# Tuning a minibinder against a short chain dehydrogenase

The target is a short chain dehydrogenase from Bacteroidota.

Target sequence: MIGGIEETVKDEVQASFDLNVFALLSVTRAVLPHMRKAMSGHIFNVSSAFGLISGADWGIYCATKFAVEGLSEALAQEVKPFHMHVTILEPGYFRTNFLTSGSVAVSANPVEAYTEIAELKRKHLTEIDGTQPGDPVKAARVIIATAALAEPPLRLLLGSDAVGYAKYKVSMLEESIKSNERISFSTDFD

Starting binder: RPRDIVGIVLLSAGRSTDGPFDLDDDDDDEDLLIVALQNPDDPNLVDLDIYNLDTGEFKRTESMRI

Folding the sequences together gives this model.
């Protein structure tokens, strides 16, 4: 889903969450009793590098992927006593729809004042196809190798672009923490 | 009509048949790979493509309600 936050109406938001969050939750709830009884298993939840950092014109899509990040972190802690693993797949752009949405819905209610957002939509719809760096065959091999690890990672970034976005978010959070530390502590009781 | 992957699940053999979706008794003696995909025709469904994990052989597709 492409659209500014003001441009994305309730039904469009609901549809994005149904596809990206609620479908995943339903599958997770369906498989957990089986895995828990078996005391084994591995869940790979498909998030995105945009589950770690958001961007203009992608706010609702990113919000759904942030939700996958939060749900998966909690689930990983909950299932650890049952010898189950959770890995969050965080792909960048791939040359197929394998781990990223290739079909792009555009919000139906544009707001003319957002001229820069309109250009971002145009650029994405006309320029990105066929230039994505990710190789889905290589991604599949990495997933299989991760499944064979005795201690699989919670997070698995896929692609150099995904790593770059994650590093940038880390630096933004570190700077915010340092810059506002006095203010942040000022609300504690004496 | 592409089906976007939402998740991948590895299940070990020896599972209960009491779960919220119907795994056949034949599935109980196999390790399974389940690929969960968005259903392109019905947004209230998610598709499960089920494979034998050891051989990679496709077994079936099942759909479940969100």
């Amino acid at each position: 889903m492409i659209g500014g936050i003001e441009e994305t109406v309730k039904d469009e938001v609901q549809a994005s969450f149904d596809l990206n969050v609620f479908a995943l939750l339903s599958v997770t709830r369906a498989v957990l009793p089986h895995m828990r009884k078996a005391m084994s298993g591995h869940i790979f939840n498909v998030s995105s590098a945009f589950g770690l950092i958001s961007g203009a014109d992608w706010g609702i899509y990113c919000a759904t992927k942030f939700a996958v990040e939060g749900l998966s972190e909690a689930l990983a802690q909950e299932v650890k006593p049952f010898h189950m693993h959770v890995t969050i797949l965080e792909p960048g752009y791939f040359r197929t729809n394998f781990l990223t949405s290739g079909s792009v819905a555009v919000s139906a209610n544009p707001v003319e004042a957002y001229t820069e957002i309109a250009e971002l939509k145009r650029k994405h719809l006309t320029e990105i196809d066929g230039t994505q760096p990710g190789d889905p065959v290589k991604a599949a091999r990495v997933i299989i190798a991760t499944a064979a690890l005795a201690e699989p990672p919670l997070r698995l970034l896929l692609g150099s672009d995904a790593v770059g976005y994650a590093k940038y978010k880390v630096s933004m959070l570190e700077e915010s923490i340092k810059s506002n530390e006095r203010i942040s502590f000022s609300t504690d009781f004496d | 009509r592409p089906r976007d992957i939402v998740g991948i699940v590895l299940l070990s053999a020896g599972r209960s048949t009491d779960g919220p979706f119907d795994l056949d008794d034949d599935d109980d003696d196999e390790d399974l790979l389940i690929v969960a995909l968005q259903n392109p025709d019905d947004p209230n469904l998610v598709d499960l493509d089920i494979y034998n994990l050891d051989t990679g052989e496709f077994k079936r597709t099942e759909s479940m309600r969100i």

Every structure and binding outcome here is a computed prediction, with nothing measured.

## Variant 1

The binder changes Leu10 to Asp, Leu11 to Phe and Leu23 to Lys. Leu10 pairs backbones with target His42 and rests against Phe44, Leu11 meets target Met35, and Leu23 has no steady partner.

The predicted verdict is strongly unfavorable, so the starting binder remains the working design. No reliable complex emerges. A charge beside target Phe44 may be costly, though the three effects can't be separated.

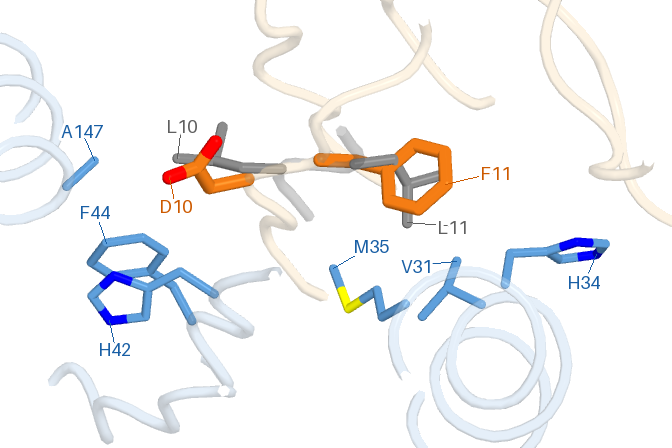
Leu10 to Asp and Leu11 to Phe near target Met35, His42 and Phe44, with old side chains gray, new ones orange and target residues blue. Here and below, any dashes link polar atoms that lie close in one sampled model; the description keeps to bonds found in a majority of the models.

## Variant 2

Next come Gly7 to Gln and Phe21 to Leu. Gly7, in the binder's first strand, grazes target Phe44 and Val46, while Phe21 touches target Ala30.

This variant is predicted to be a far better binder and becomes the working design. Gln7 lies against target Val27 and Ile43 and hydrogen bonds to Thr28 and Asn45, while Leu21 keeps the old contact. Glutamine's reach and polar tip, bridging a target helix and strand, probably explain much of the gain, although it wasn't tested alone.

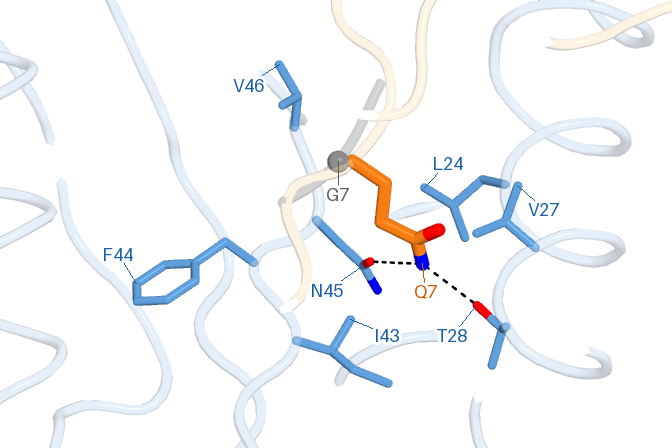
Gly7 to Gln among target Val27, Thr28, Ile43 and Asn45.

## Variant 3

This one combines Asp4 to Ala, Ser16 to Ala, Leu23 to Met and Ile66 to Phe. Asp4 hydrogen bonds to target Ser101, Ser16 and Leu23 meet target His34, and Ile66 touches target Phe22 and Ala23.

In terms of predicted binding, it is neither gain nor loss, and the working design stands. Ala4 and Met23 make only faint contacts, while Phe66 adds target Asp18. Ala16 keeps the hydrogen bond to target His34, which comes from the binder's backbone.

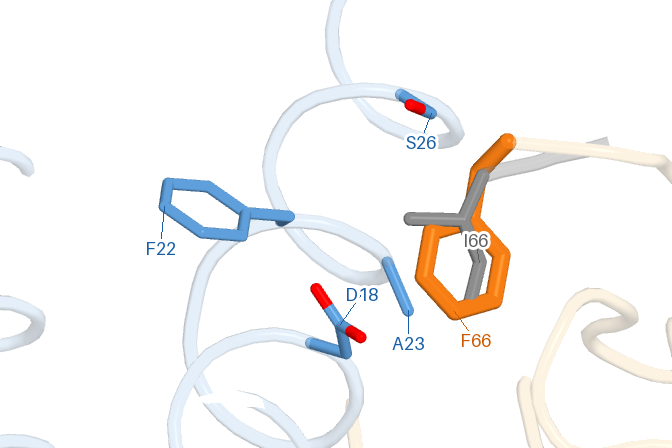
Ile66 to Phe beside target Asp18, Phe22 and Ala23.

## Variant 4

The mutations are Gln7 to Leu, Ser16 to Pro, Leu21 to Phe and Met64 to Val. Gln7 bonds to target Thr28 and Asn45, Ser16 to target His34, and both Leu21 and Met64 touch target Ala30.

Basically, the set pushes predicted binding sharply downward and is dropped. No dependable binding arrangement appears. Leucine cannot make glutamine's side-chain hydrogen bonds, and proline lacks a backbone NH, so either could contribute.

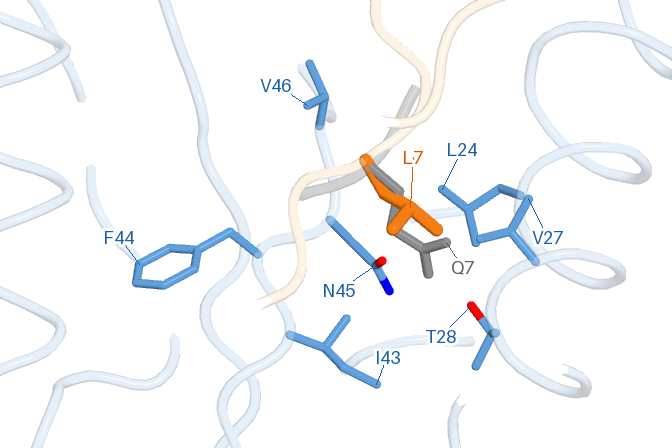
Gln7 to Leu near target Val27, Thr28 and Asn45.

## Variant 5

Here we have Ile5 to Glu, Gly19 to Phe, Pro20 to Asn and Ala36 to Asp. Ile5 brushes target Val46 and Leu99, and Gly19 skims target Pro33 and His34. Pro20 and Ala36 touch target Ala30 and Val27, respectively.

The model suggests affinity ends up far lower, and the variant is discarded. The binder can't be placed with confidence. Two new carboxylates facing greasy surfaces are plausible causes.

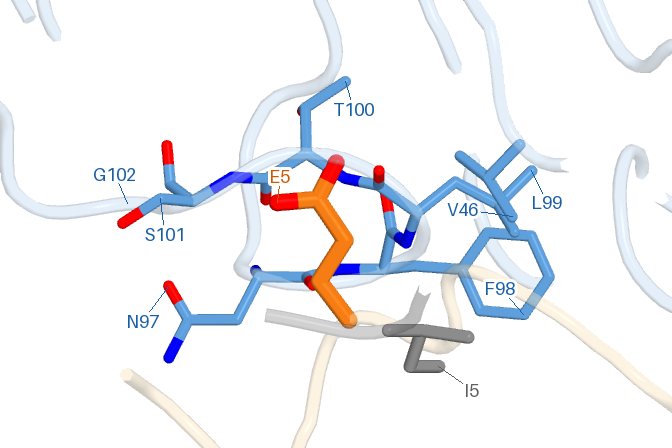
Ile5 to Glu near target Val46 and Leu99, with the variant laid onto the earlier design's pose.

## Variant 6

The binder takes Ile8 to Phe and Leu21 to Gly. Ile8 pairs backbones with target Phe44, and Leu21 leans on target Ala30.

Looking at this pair, the computed verdict is neutral, and neither is kept. Phe8 preserves the pairing and also reaches target Val46 and Leu89, while Gly21 loses contact. Gains and losses may cancel.

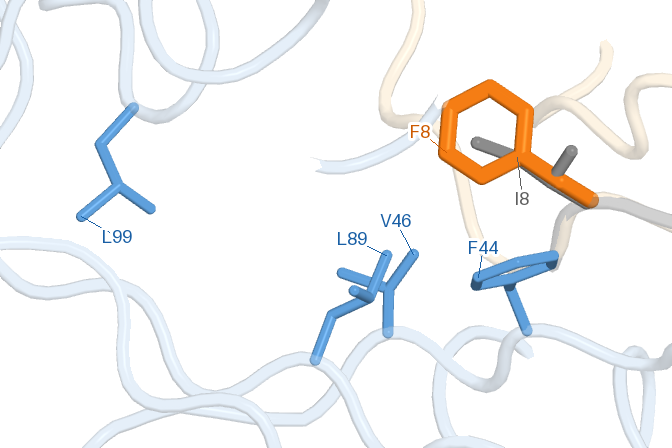
Ile8 to Phe beside target Phe44, Val46 and Leu89.

## Variant 7

Now Asp4 goes to Tyr and Leu10 to Met. Asp4 touches target Leu19 and Ser101, and Leu10 lies over target His42 and Phe44.

The variant is expected to bind about as well as the working design, which stays. Tyr4 shifts to target Asn97. Met10 retains the backbone pairing and touches target Phe44 and Ala147, suggesting that another flexible hydrophobic residue serves here.

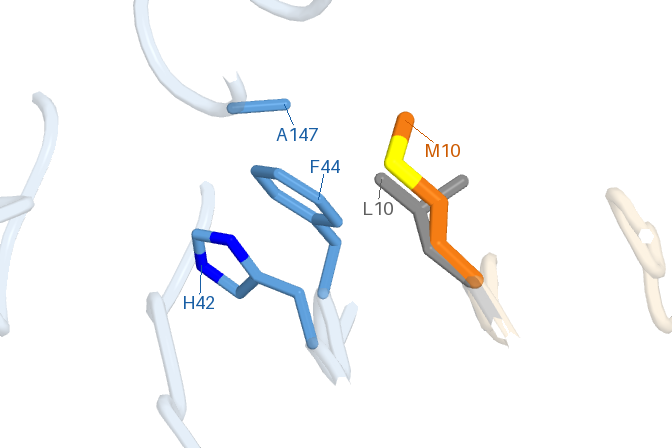
Leu10 to Met near target His42, Phe44 and Ala147.

## Variant 8

Two loop positions change, Gly19 to Tyr and Leu21 to Arg. Gly19 lightly touches target Pro33 and His34, and Leu21 meets target Ala30.

Predicted binding neither improves nor slips, so nothing is carried forward. Tyr19 only grazes target Lys37, Arg21 finds no steady partner, and binder Ser16 loses its hydrogen bond. This loop seems able to rearrange at little cost.

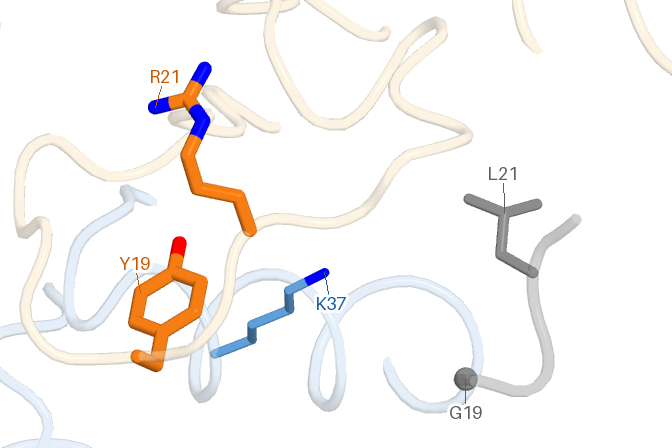
Leu21 to Arg and Gly19 to Tyr with target Lys37, the old binder laid onto the new pose.

## Variant 9

This variant has Ile5 to Asn, Gln7 to Tyr and Ser16 to Arg. Ile5 sits loosely by target Val46, Gln7 bridges target Thr28 and Asn45, and Ser16 meets target His34 and Lys37.

Together they drive computed binding far downward and are set aside. No trustworthy complex forms. Tyrosine may be too bulky for glutamine's niche, but the other mutations could share the blame.

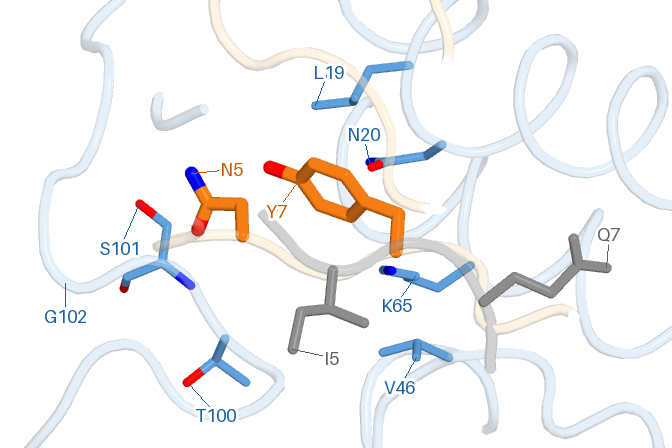
Gln7 to Tyr and Ile5 to Asn, laid onto the earlier design's pose, with target Leu19, Asn20 and Val46.

## Variant 10

The mutations are Leu10 to Ile, Arg15 to Tyr, Gln38 to Glu and Asn44 to Gly. Leu10 covers target His42 and Phe44, Arg15 touches target His34, and Gln38 touches target Leu19. Asn44 has no lasting target contact.

The model puts affinity higher than before, making this the working design. The mutated residues add little contact, but binder Asp18 gains a salt bridge to target Lys37, and binder Val9 reaches target Met35. The benefit may be indirect, with isoleucine's preference for strands one possible factor.

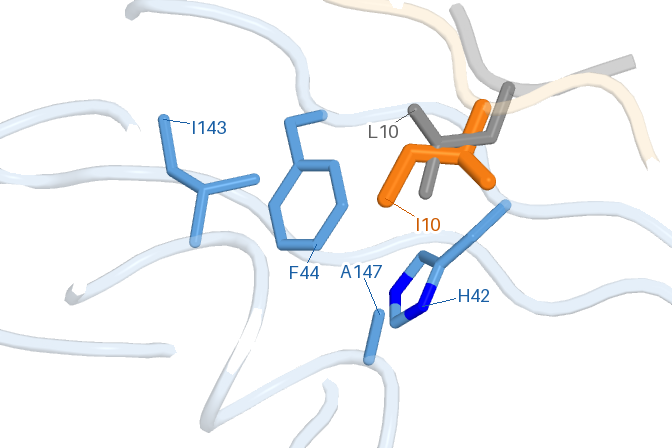
Leu10 to Ile beside target His42 and Phe44.

## Variant 11

Next are Asp4 to Leu, Ile10 to Leu, Leu21 to Trp and Glu38 to Gln. Asp4 and Glu38 touch target Leu19, and Ile10 meets target Phe44. Leu21 now contacts target Ala30, Val31 and His34.

The predicted verdict is unfavorable, and the working design holds. Trp21 keeps only target Val31, and Leu4 moves to target Ser101. Tryptophan may disturb the loop, or the reversions at 10 and 38 may undo the previous gain.

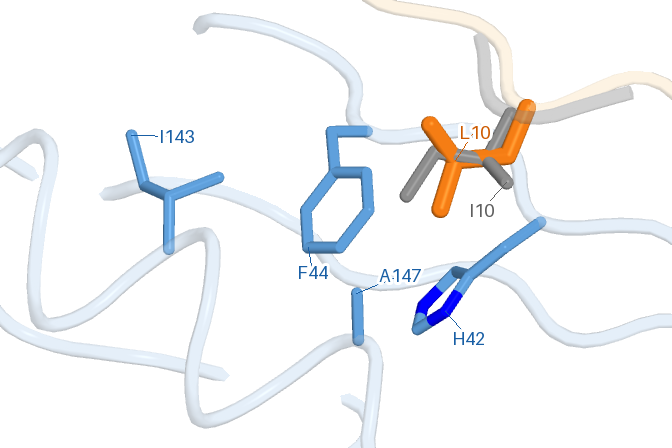
Ile10 to Leu near target His42 and Phe44.

## Variant 12

The binder changes Gly14 to Pro and Asp49 to Glu. Neither original residue steadily touches the target.

This is predicted to be an equally good binder and isn't adopted. Pro14 just brushes target Ala38 and Glu49 makes no steady contact, which likely leaves the interface much as it was.

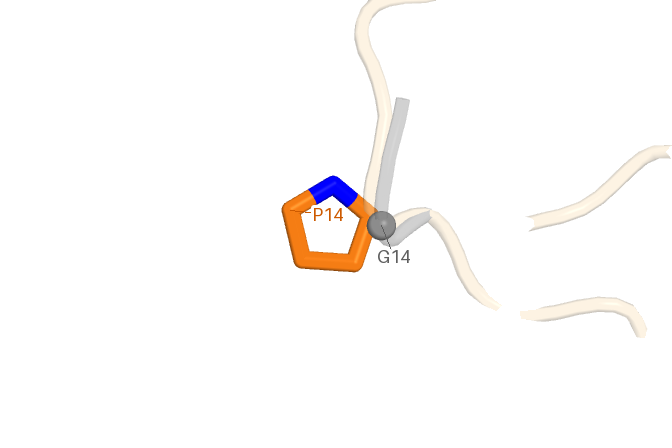
Gly14 to Pro, with no target residue close enough to draw.

## Variant 13

Here Asp4 goes to Gln, Ala13 to Pro and Ser16 to Ala. Asp4 touches target Leu19, Ala13 has no steady partner, and Ser16 meets target His34 and Lys37.

In terms of modelled binding, this is a draw, and the working design stays. Gln4 hydrogen bonds to target Asn20, Pro13 grazes target Ala38, and Ala16 adds a backbone bond with target His34. Losing binder Asp18's salt bridge may offset these.

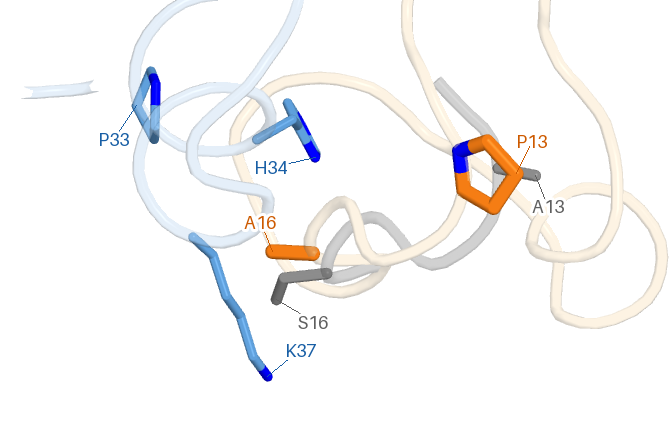
Ser16 to Ala and Ala13 to Pro near target Pro33, His34 and Lys37.

## Variant 14

This variant combines Gly14 to Pro, Ser16 to Ala and Gly19 to Ser. Gly14 has no steady contact, Ser16 meets target His34 and Lys37, and Gly19 skims target His34.

The trio pushes predicted binding upward and becomes the working design, despite losing binder Asp18's salt bridge. Pro14 settles against target Lys37 and Ala38, and Ala16 against Pro33 and His34. Ser19 hydrogen bonds to target His34 and the backbone of Ala30. Pro14 and Ala16 each appeared in neutral variants, so the small hydroxyl of Ser19, or the combination, probably secures the loop.

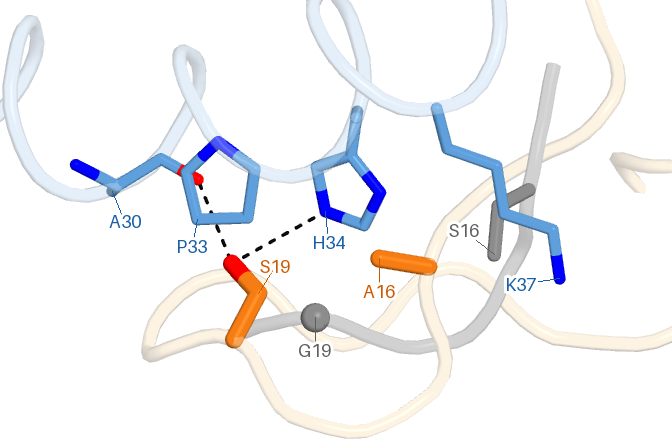
Ser16 to Ala and Gly19 to Ser beside target Ala30, Pro33 and His34.

## Variant 15

The mutations are Val9 to Ile, Tyr15 to Arg, Leu23 to Phe and Glu38 to Trp. Val9 touches target Val31 and Ile43, Tyr15 and Leu23 meet target His34, and Glu38 meets target Leu19.

The model suggests lower affinity, so the variant is left behind. Ile9 loses target Ile43, and binder Leu11 loses target Val31, although Arg15 gains a backbone hydrogen bond to target Lys37. The extra methyl at position 9 may crowd a snug patch, but it wasn't isolated.

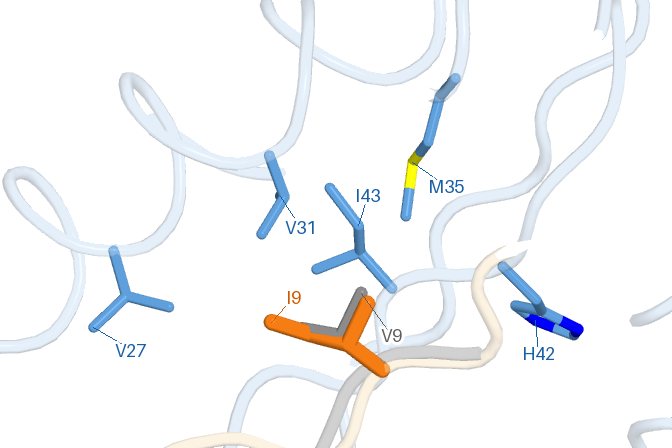
Val9 to Ile among target Val31, Met35 and Ile43.

## Variant 16

The binder takes Arg1 to Tyr, Leu11 to Ala, Ser12 to Pro and Leu48 to Glu. Arg1 hydrogen bonds to target Ser103, and Leu11 lies against target Val31, His34 and Met35. Ser12 grazes target Ala38 and Ser40, while Leu48 touches target Val27.

The computed verdict is unfavorable, and the working design stands. Pro12 gains contact with target His34, but Tyr1 loses the hydrogen bond, Ala11 hardly reaches its neighbors and binder Pro14 loses its contacts. Reduced hydrophobic packing and a charge against target Val27 are likely costs.

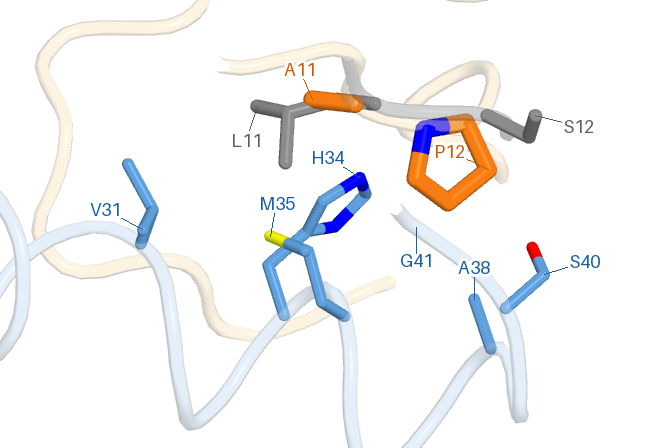
Ser12 to Pro and Leu11 to Ala near target Val31, His34, Met35 and Ala38.

## What this target wants

The best design is variant 14, which also carries the mutations of variants 2 and 10 and is predicted to bind far better than the start.

Final binder: RPRDIVQIVILSAPYATDSPLDLDDDDDDEDLLIVALENPDDPGLVDLDIYNLDTGEFKRTESMRI

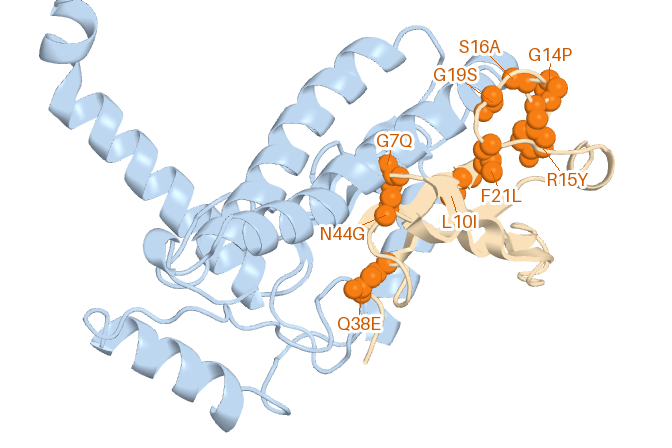
The final complex, with the target pale blue, the binder pale orange and side chains that differ from the start as orange spheres.

The predictions favor a binder strand whose residues 6, 8 and 10 pair backbones with target Val46, Phe44 and His42. They favor glutamine at binder position 7 for its hydrogen bonds to target Thr28 and Asn45, and hydrophobic side chains at 8 through 11, with Val9 and Leu11 covering target Val31. Binder Ala36, Val46, Leu48 and Met64 form a nonpolar surface over target Val27.

Around target His34, the predictions favor a loop with compact Pro14, Ala16 and Ser19. Binder position 4 appears comparatively forgiving.

Swapping Gln7 for leucine or tyrosine, making Ile5 polar, shrinking Leu11, and putting acids at binder positions 10, 36 or 48 all occurred in variants predicted to bind worse. Each came with other mutations, so these are changes to be wary of, with no single one shown to be the cause.